Substitutions in a designed minibinder against a GspE N-terminal domain

The site examined here sets a mixed chemical problem: positively charged arginines lie close to a tryptophan and to a greasy surface of leucine, phenylalanine and methionine. A binder must therefore satisfy charge and bury hydrophobic surface within one small footprint. The target was a bacterial type II secretion system protein, GspE N-terminal domain-containing protein; GspE proteins are the ATPases that power this secretion pathway. All structures and outcomes below were computed, not measured, so real binding could differ from what is described.

Target sequence: MDSPGQGLPVGKGIAMSVRLGEILVARGLLSESQRGRILEAQKSSGRPFGVLAEQMFGLSPRDVEQAWAEQFAHEAERIDPTAVVPEPQALACIERRQAWQFRVLPMRFEHGELVMATDAVSLPRAMRFAGWRVGAPCWFVIADPEPLSTALRTFYPMPGFQPGQLQALLRQAMN

Starting binder sequence: MLSKIQIFLKGMYLSGSEDAEKVAEEMIKEGASKKIIDQFYYFYEQLSEEQKKQLKKLAKKLFK

A model of the two together, with the target as the first chain:
Amino acid sequence: MDSPGQGLPVGKGIAMSVRLGEILVARGLLSESQRGRILEAQKSSGRPFGVLAEQMFGLSPRDVEQAWAEQFAHEAERIDPTAVVPEPQALACIERRQAWQFRVLPMRFEHGELVMATDAVSLPRAMRFAGWRVGAPCWFVIADPEPLSTALRTFYPMPGFQPGQLQALLRQAMN
Amino acid sequence: MLSKIQIFLKGMYLSGSEDAEKVAEEMIKEGASKKIIDQFYYFYEQLSEEQKKQLKKLAKKLFK
């Protein structure tokens, strides 16, 4: 019997054991036999699938994290970040470099959790950043890449920077 | 200006590593200013995945 209620990040609890294992098998990181053995061990221990995969079969924590991020992005709530105005106190939780480096847009606090938008490609990096830098529990919602960039330009602008000259120089260097 | 391009190419090269959290630290060790690092992420993270792939390929070729 798993115990998914308390303390688990949203998304991980919803689709944890079956779908995570399927992703790991599809990536060639587990066999079907190994997945079945983990599921049996989970029934008796109640421990999360990813932890058992690491302990029983030596999967790297990064590979497990990537699989979780893929599952989360597939199942996660989606938003249009250009249609919602972030709370100022959420925006203040991170610096402009961090918003762009990790492609995260803090949106609001809900029930003591910081809700952040990111795109699916950036999610693994965004989750790691949130884990070591943000002091509050975080929950992610998924945006399309260009709307996310538009919102980031609005709320974390870089005034005075003219990228066109740089793009032209890089084009010349690439020829 | 040439210094900024060298820093951006270095950042693109480093962004191909799994240790992306250390990219800014490595750029600082190479002499990049905070302003130039901020501008790098503002520029680079607006690129499409295809554009990123092309620039990373160029950076790997130049830093071989």

The binder was a 64-residue chain of four helices. On the target, Arg96, Arg97, Trp100, Gln101, Arg103 and Arg125 formed the polar side of the site, with Arg153 nearby. Met158 to Phe161 formed a loop, and Leu166, Leu169, Leu170 and Met174 supplied much of the greasy surface. Each variant was compared with the current lead, which was at first the starting design.

Variant 1 carried Tyr41Trp. Binder Tyr41, on helix 3, lay against target Arg97, Trp100 and Gln101 and hydrogen-bonded to Gln101. The variant was a poorer predicted binder, and the starting design remained the current lead. The model did not settle on a reliable placement, so no new contacts can be read. Tryptophan is bulkier than tyrosine and lacks its hydroxyl, which may have suited this mixed spot less well.

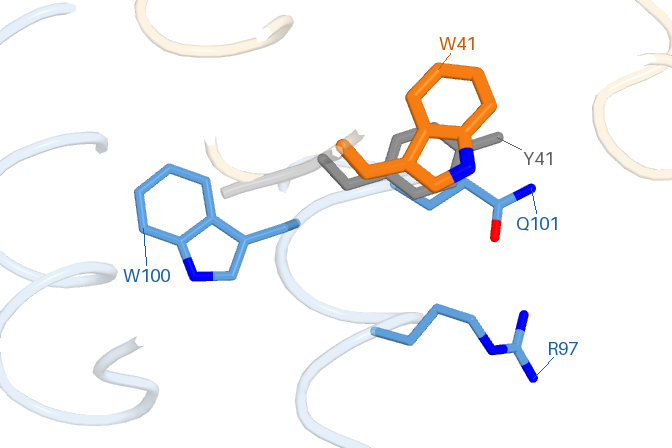
Close-up of Tyr41Trp with target Arg97, Trp100 and Gln101; the old side chain is gray, the new one orange and the target's residues blue. Here and below, any dashes link polar atoms that lie close in one sampled model; the discussion ignores those that don't recur across predictions.

Variant 2 carried Leu58Ile. Leu58, on helix 4 of the binder, rested on target Met174. The substitution was expected to reduce affinity, and the lead was unchanged. Again the predicted placement was unreliable. Isoleucine is as greasy as leucine but branches differently, so shape rather than polarity is the likelier cause.

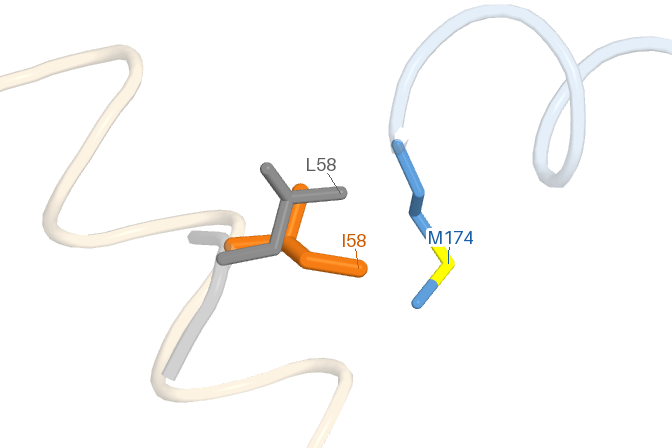
Close-up of Leu58Ile, laid onto the earlier design's pose, with target Met174.

Variant 3 combined Ala20Pro, on helix 2, with Leu62Ile, on helix 4. Ala20 only grazed target Gln101 and Arg125, while Leu62 had no lasting contact with the target. The pair was predicted to bind more tightly and became the current lead. Pro20 still made only slight contact with Arg125, and Ile62 made none, but the pose shifted. Binder Met1 now met Phe161, Glu21 hydrogen-bonded to Gln101, and Asp38 formed a salt bridge with Arg97; Phe8 lost Leu166 and Phe43 lost Gln167. The gain may reflect these indirect changes, and it cannot be assigned to either substitution.

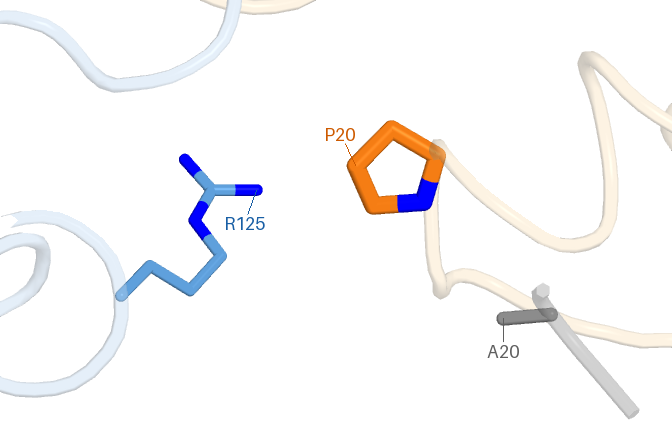
Close-up of Ala20Pro, with the old binder laid onto the new pose, and target Arg125.

Variant 4 carried Phe43Glu. Phe43, on helix 3, was buried against target Phe161, Leu166 and Leu170. The result was a far poorer predicted binder, and the lead was kept. No dependable pose emerged. A charged side chain is probably a bad match for such a greasy pocket.

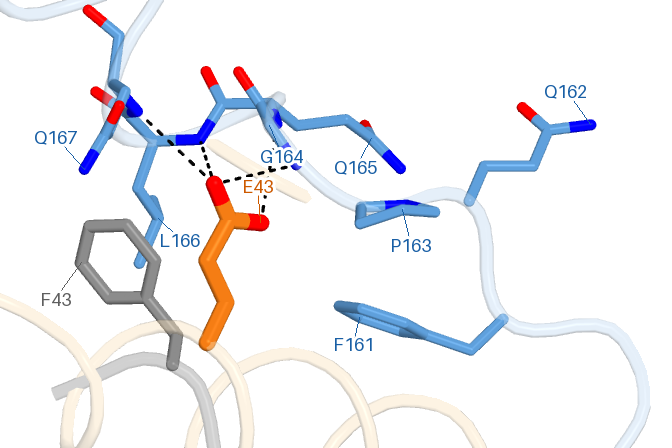
Close-up of Phe43Glu with target residues Phe161 to Gln167.

Variant 5 carried Tyr42Ser. Tyr42, also on helix 3, sat against target Trp100, Met158 and Phe161. Predicted binding weakened greatly, and the substitution was not carried forward. The new pose could not be trusted. Serine keeps a hydroxyl but has no ring, so the loss of aromatic bulk is a reasonable explanation.

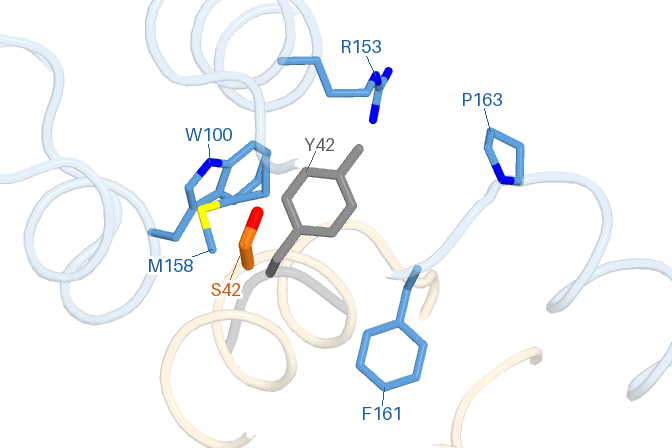
Close-up of Tyr42Ser with target Trp100, Arg153, Met158, Phe161 and Pro163.

Variant 6 combined Lys34Glu and Glu45Asn, both on helix 3. Lys34 merely brushed target Arg97. Glu45 packed on Trp100 and Arg103, paired its charge with Arg125, and hydrogen-bonded to Arg103 through its own backbone. Together the substitutions were expected to enhance affinity, and this variant became the current lead. Glu34 formed a salt bridge with Arg97. Asn45 gave up the one with Arg125, but its side chain hydrogen-bonded to the backbone of Trp100 and Gln101, while its backbone bond to Arg103 and its packing there remained. Replacing a positive charge beside an arginine with a negative one probably helped, although the two effects were not separated.

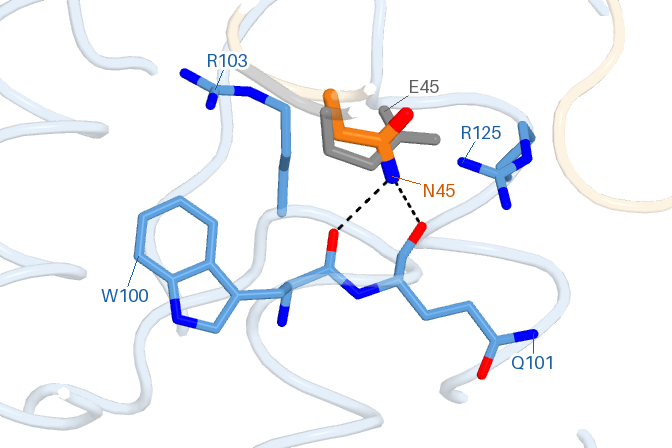
Close-up of Glu45Asn with target Trp100, Gln101, Arg103 and Arg125.

Variant 7 carried Ile36Glu, on helix 3, where the isoleucine had no steady contact with the target. It was a better predicted binder and became the current lead. Glu36 did not touch the target either; the listed gain was elsewhere, with binder Leu2 now meeting Ala173. The contacts do not explain how the substitution produced its benefit.

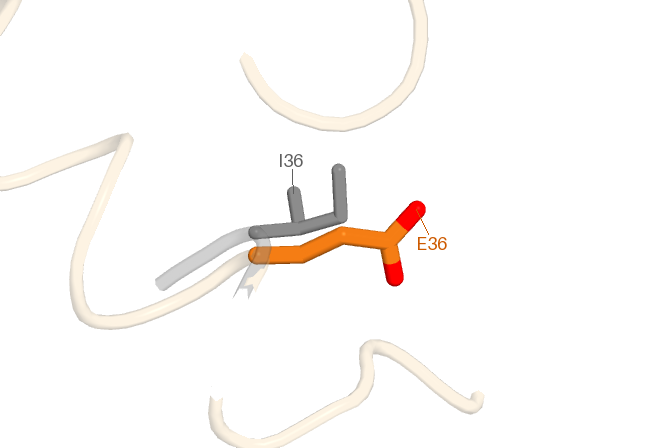
Close-up of Ile36Glu; no target residue is close enough to be drawn.

Variant 8 carried Tyr42Phe. In the current lead, Tyr42 contacted target Trp100, Arg153, Met158 and Phe161. Phenylalanine was predicted to bind much more weakly, so the lead stood. Phe42 kept Trp100 and Met158, lost Arg153 and Phe161, and gained Arg97. As the pose shifted, binder Met1, Leu2 and Lys4 also lost contacts, while Pro20 and Glu21 gained some. The hydroxyl is the only group removed, so it probably mattered, though no hydrogen bond had been seen from it.

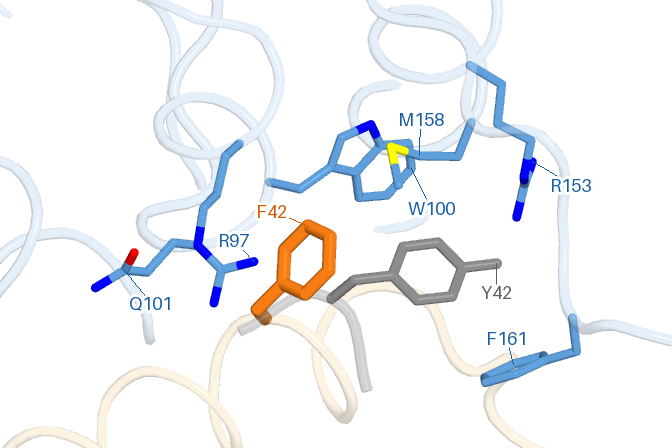
Close-up of Tyr42Phe with target Arg97, Trp100, Gln101, Arg153, Met158 and Phe161.

Variant 9 joined Phe43Glu to Leu55Val. Phe43 still filled the pocket of target Phe161, Leu166 and Leu170, and Leu55, on helix 4, touched Met174. The pair was expected to reduce affinity sharply, leaving the lead in place. Glu43 found hydrogen bonds to the backbone of Gln165 and Leu166, while Val55 moved from Met174 to Leu166 and Leu170. Contacts from binder Leu2 and Lys4 were lost. The new hydrogen bonds probably did not repay the greasy contact given up at position 43, but the share due to Val55 is unknown here.

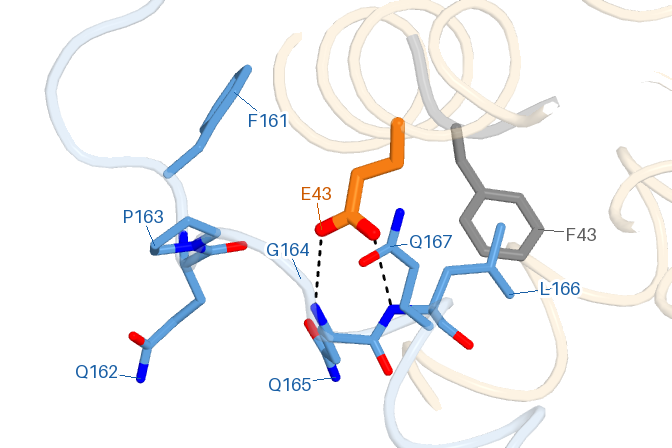
Close-up of Phe43Glu with target residues Phe161 to Gln167.

Variant 10 paired Phe43Glu with Glu21Asp. Glu21, on helix 2, hydrogen-bonded to target Gln101 and formed a salt bridge with Arg125; Phe43 had the same greasy neighbors as before. This variant was a poorer predicted binder, and the lead did not change. Asp21 preserved both polar contacts, and Glu43 again bonded to the backbone of Gln165 and Leu166. Binder Ile5 and Phe8 gained greasy contacts, while Leu2 and Lys4 lost theirs. The burial of a charge at position 43 remains the likelier problem, although the pair was tested together.

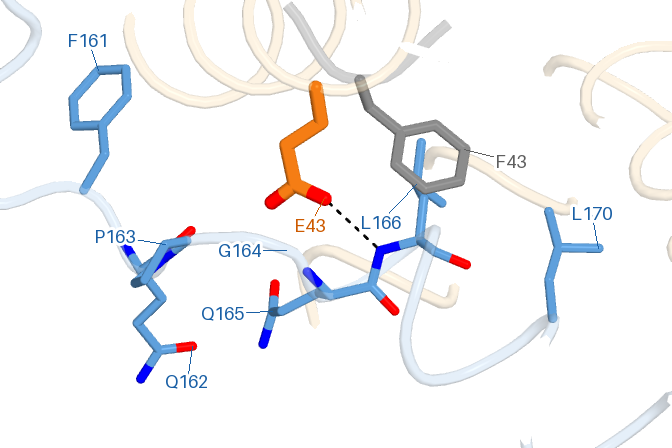
Close-up of Phe43Glu with target Phe161 to Leu166 and Leu170.

Variant 11 combined Met1Ser and Leu55Val. Met1, in the loop at the start of the chain, rested on target Leu169, and Leu55 on Met174. Predicted affinity was essentially unchanged, and the lead was retained. Ser1 made only passing contact with Leu169 and Gln172, as did Val55 with Leu170 and Met174. Both contacts may contribute little, though opposing effects could also have cancelled.

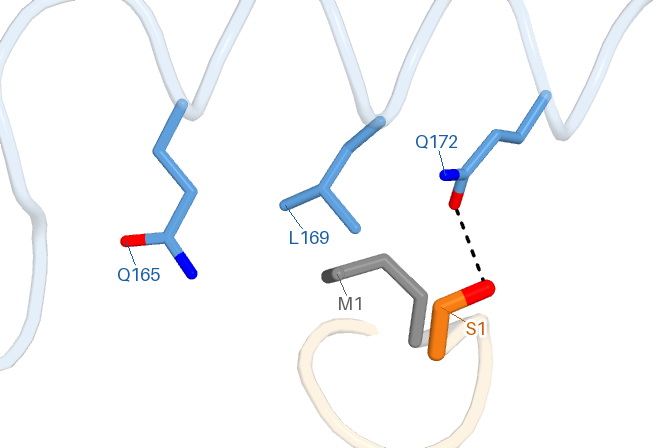
Close-up of Met1Ser with target Gln165, Leu169 and Gln172.

Variant 12 carried Gln51Val. Gln51, on helix 4, lay against target Met174. The variant was predicted to bind far more weakly and was set aside. No trustworthy pose was obtained. Valine is shorter than glutamine and may not have reached Met174 as well, but one contact hardly accounts for so large a drop.

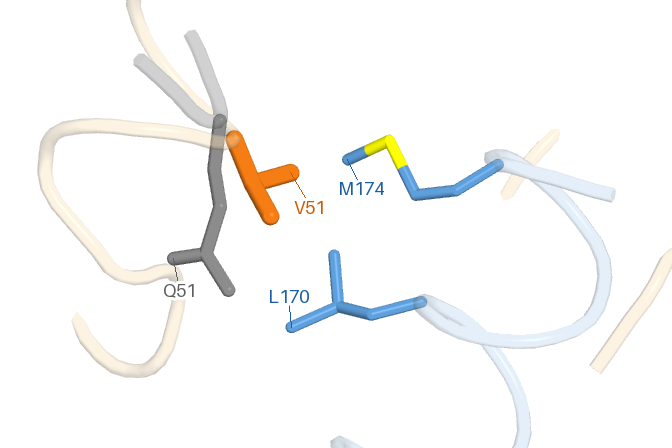
Close-up of Gln51Val, laid onto the earlier design's pose, with target Leu170 and Met174.

Variant 13 carried Lys22Val, on helix 2, where the lysine had no steady target contact. The prediction was about level with the current lead, which was kept. Val22 made no steady contact either, consistent with a position that has little direct part in the interface.

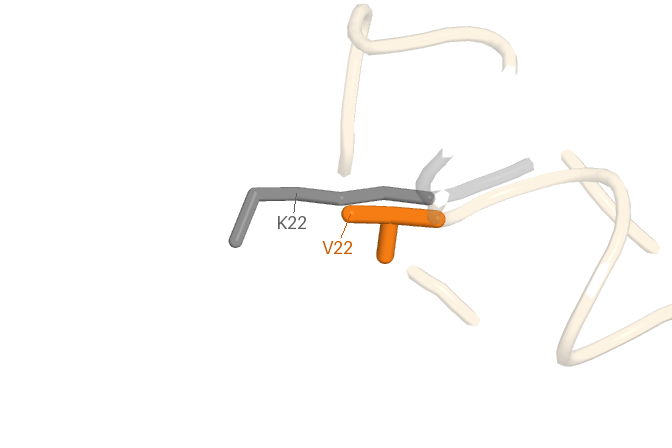
Close-up of Lys22Val; no target residue is close enough to be drawn.

Variant 14 combined Met1Phe with Tyr41Gln. Met1 touched target Leu169, while Tyr41 met Arg97, Trp100 and Gln101 and hydrogen-bonded to Gln101. The pair was a much poorer predicted binder, and the lead held. Phe1 spread over Phe161, Gln165, Leu166 and Leu169, but Gln41 kept only packing on Gln101. Losing the aromatic ring at position 41 may have outweighed the added greasy contact, though the substitutions were not tested apart.

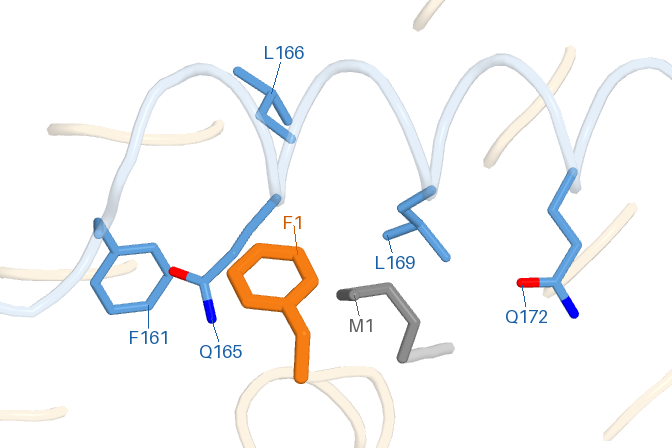
Close-up of Met1Phe with target Phe161, Gln165, Leu166, Leu169 and Gln172.

Variant 15 combined Phe8Leu, on helix 1, with Tyr42Phe. Phe8 touched target Phe161 only lightly, and Tyr42 held Trp100, Arg153, Met158 and Phe161. Affinity was expected to fall steeply, and the lead was unchanged. Leu8 had no steady contact, and Phe42 again exchanged Arg153 and Phe161 for Arg97. Binder Lys4 lost its contacts with Gly160 and Phe161, and Glu21 its salt bridge with Arg125. The missing hydroxyl at position 42 is again a plausible cause, with any effect of Leu8 unresolved.

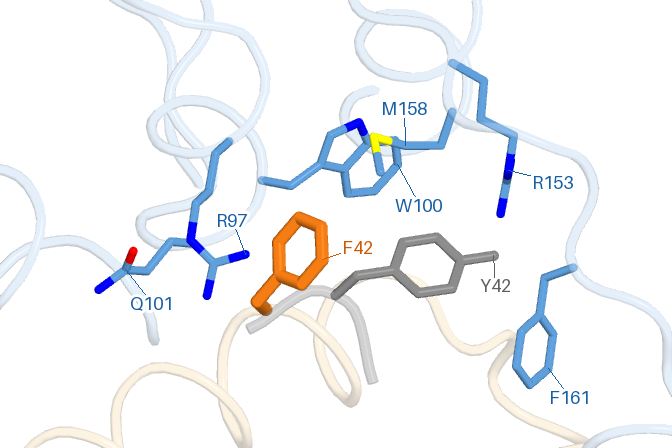
Close-up of Tyr42Phe with target Arg97, Trp100, Gln101, Arg153, Met158 and Phe161.

Variant 16 combined Glu34Met and Gln39Trp, both on helix 3. Glu34 held target Arg97 through a salt bridge and a backbone hydrogen bond. Gln39 packed on Met158 and Phe161, and its side chain hydrogen-bonded to the backbone of Pro159. The variant was predicted to bind much more weakly, so neither substitution was adopted. Met34 lost its hold on the target, and Trp39 kept only Phe161. Methionine cannot pair with arginine's charge, which probably contributed, but the loss belongs to the pair.

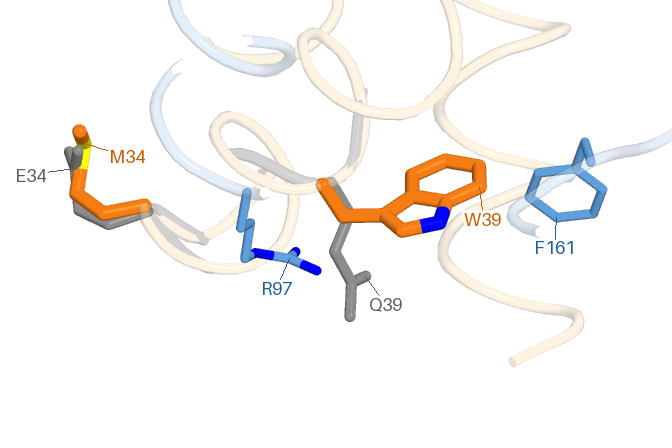
Close-up of Gln39Trp and Glu34Met, with the old binder laid onto the new pose, and target Arg97 and Phe161.

Variant 17 combined Tyr42Ala with Gln54Met. Tyr42 had its usual four target neighbors, and Gln54, on helix 4, rested on Met174. It was a far poorer predicted binder, and the lead stayed as it was. The model gave no dependable placement for either new residue. Alanine removes both the ring and the hydroxyl, a likely handicap, while the part played by Met54 is unknown.

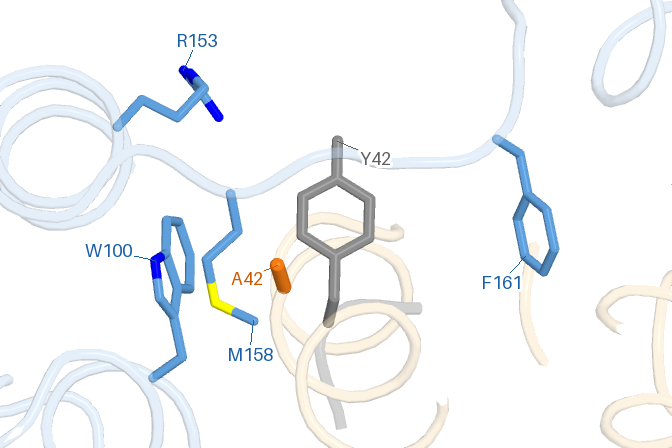
Close-up of Tyr42Ala with target Trp100, Arg153, Met158 and Phe161.

The overall best was therefore variant 7, which carried Ala20Pro, Leu62Ile, Lys34Glu, Glu45Asn and Ile36Glu. It was predicted to bind far more tightly than the starting design.

Final binder sequence: MLSKIQIFLKGMYLSGSEDPEKVAEEMIKEGASEKEIDQFYYFYNQLSEEQKKQLKKLAKKIFK

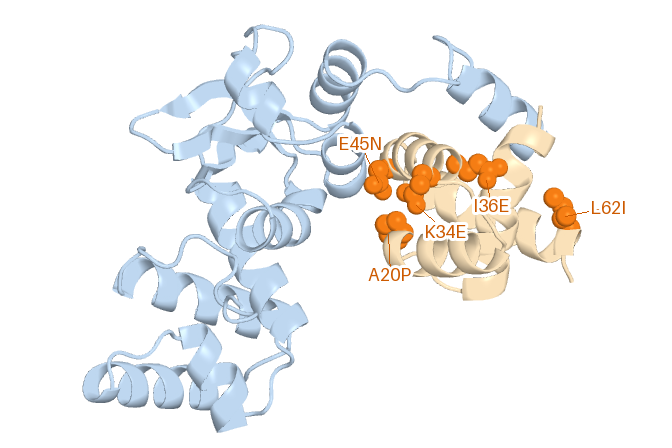
The whole final complex, with the target pale blue, the binder pale orange and the side chains that differ from the start shown as orange spheres.

The predictions favor a binder that presents helix 3 to this target. Position 42 most clearly wants tyrosine: serine and phenylalanine each failed alone, which suggests that both ring and hydroxyl count. Position 43 wants a large greasy side chain for Phe161, Leu166 and Leu170; glutamate was unfavorable alone and in both pairings. Tyrosine also looks best among the residues tried at position 41, beside Arg97, Trp100 and Gln101, though glutamine was tested only alongside another change.

Near Arg97, an acidic residue at position 34 is favored, with Asp38 adding a second negative charge. Asparagine at position 45 suits the exposed backbone of Trp100 and Gln101, although the evidence for positions 34 and 45 comes from paired substitutions. On helix 4, Gln51 and Leu58 are best left alone, while the chain's first residue and position 55 seem more tolerant. The main things to avoid are a charge in the greasy pocket, the loss of Tyr42, and the removal of negative charge facing Arg97.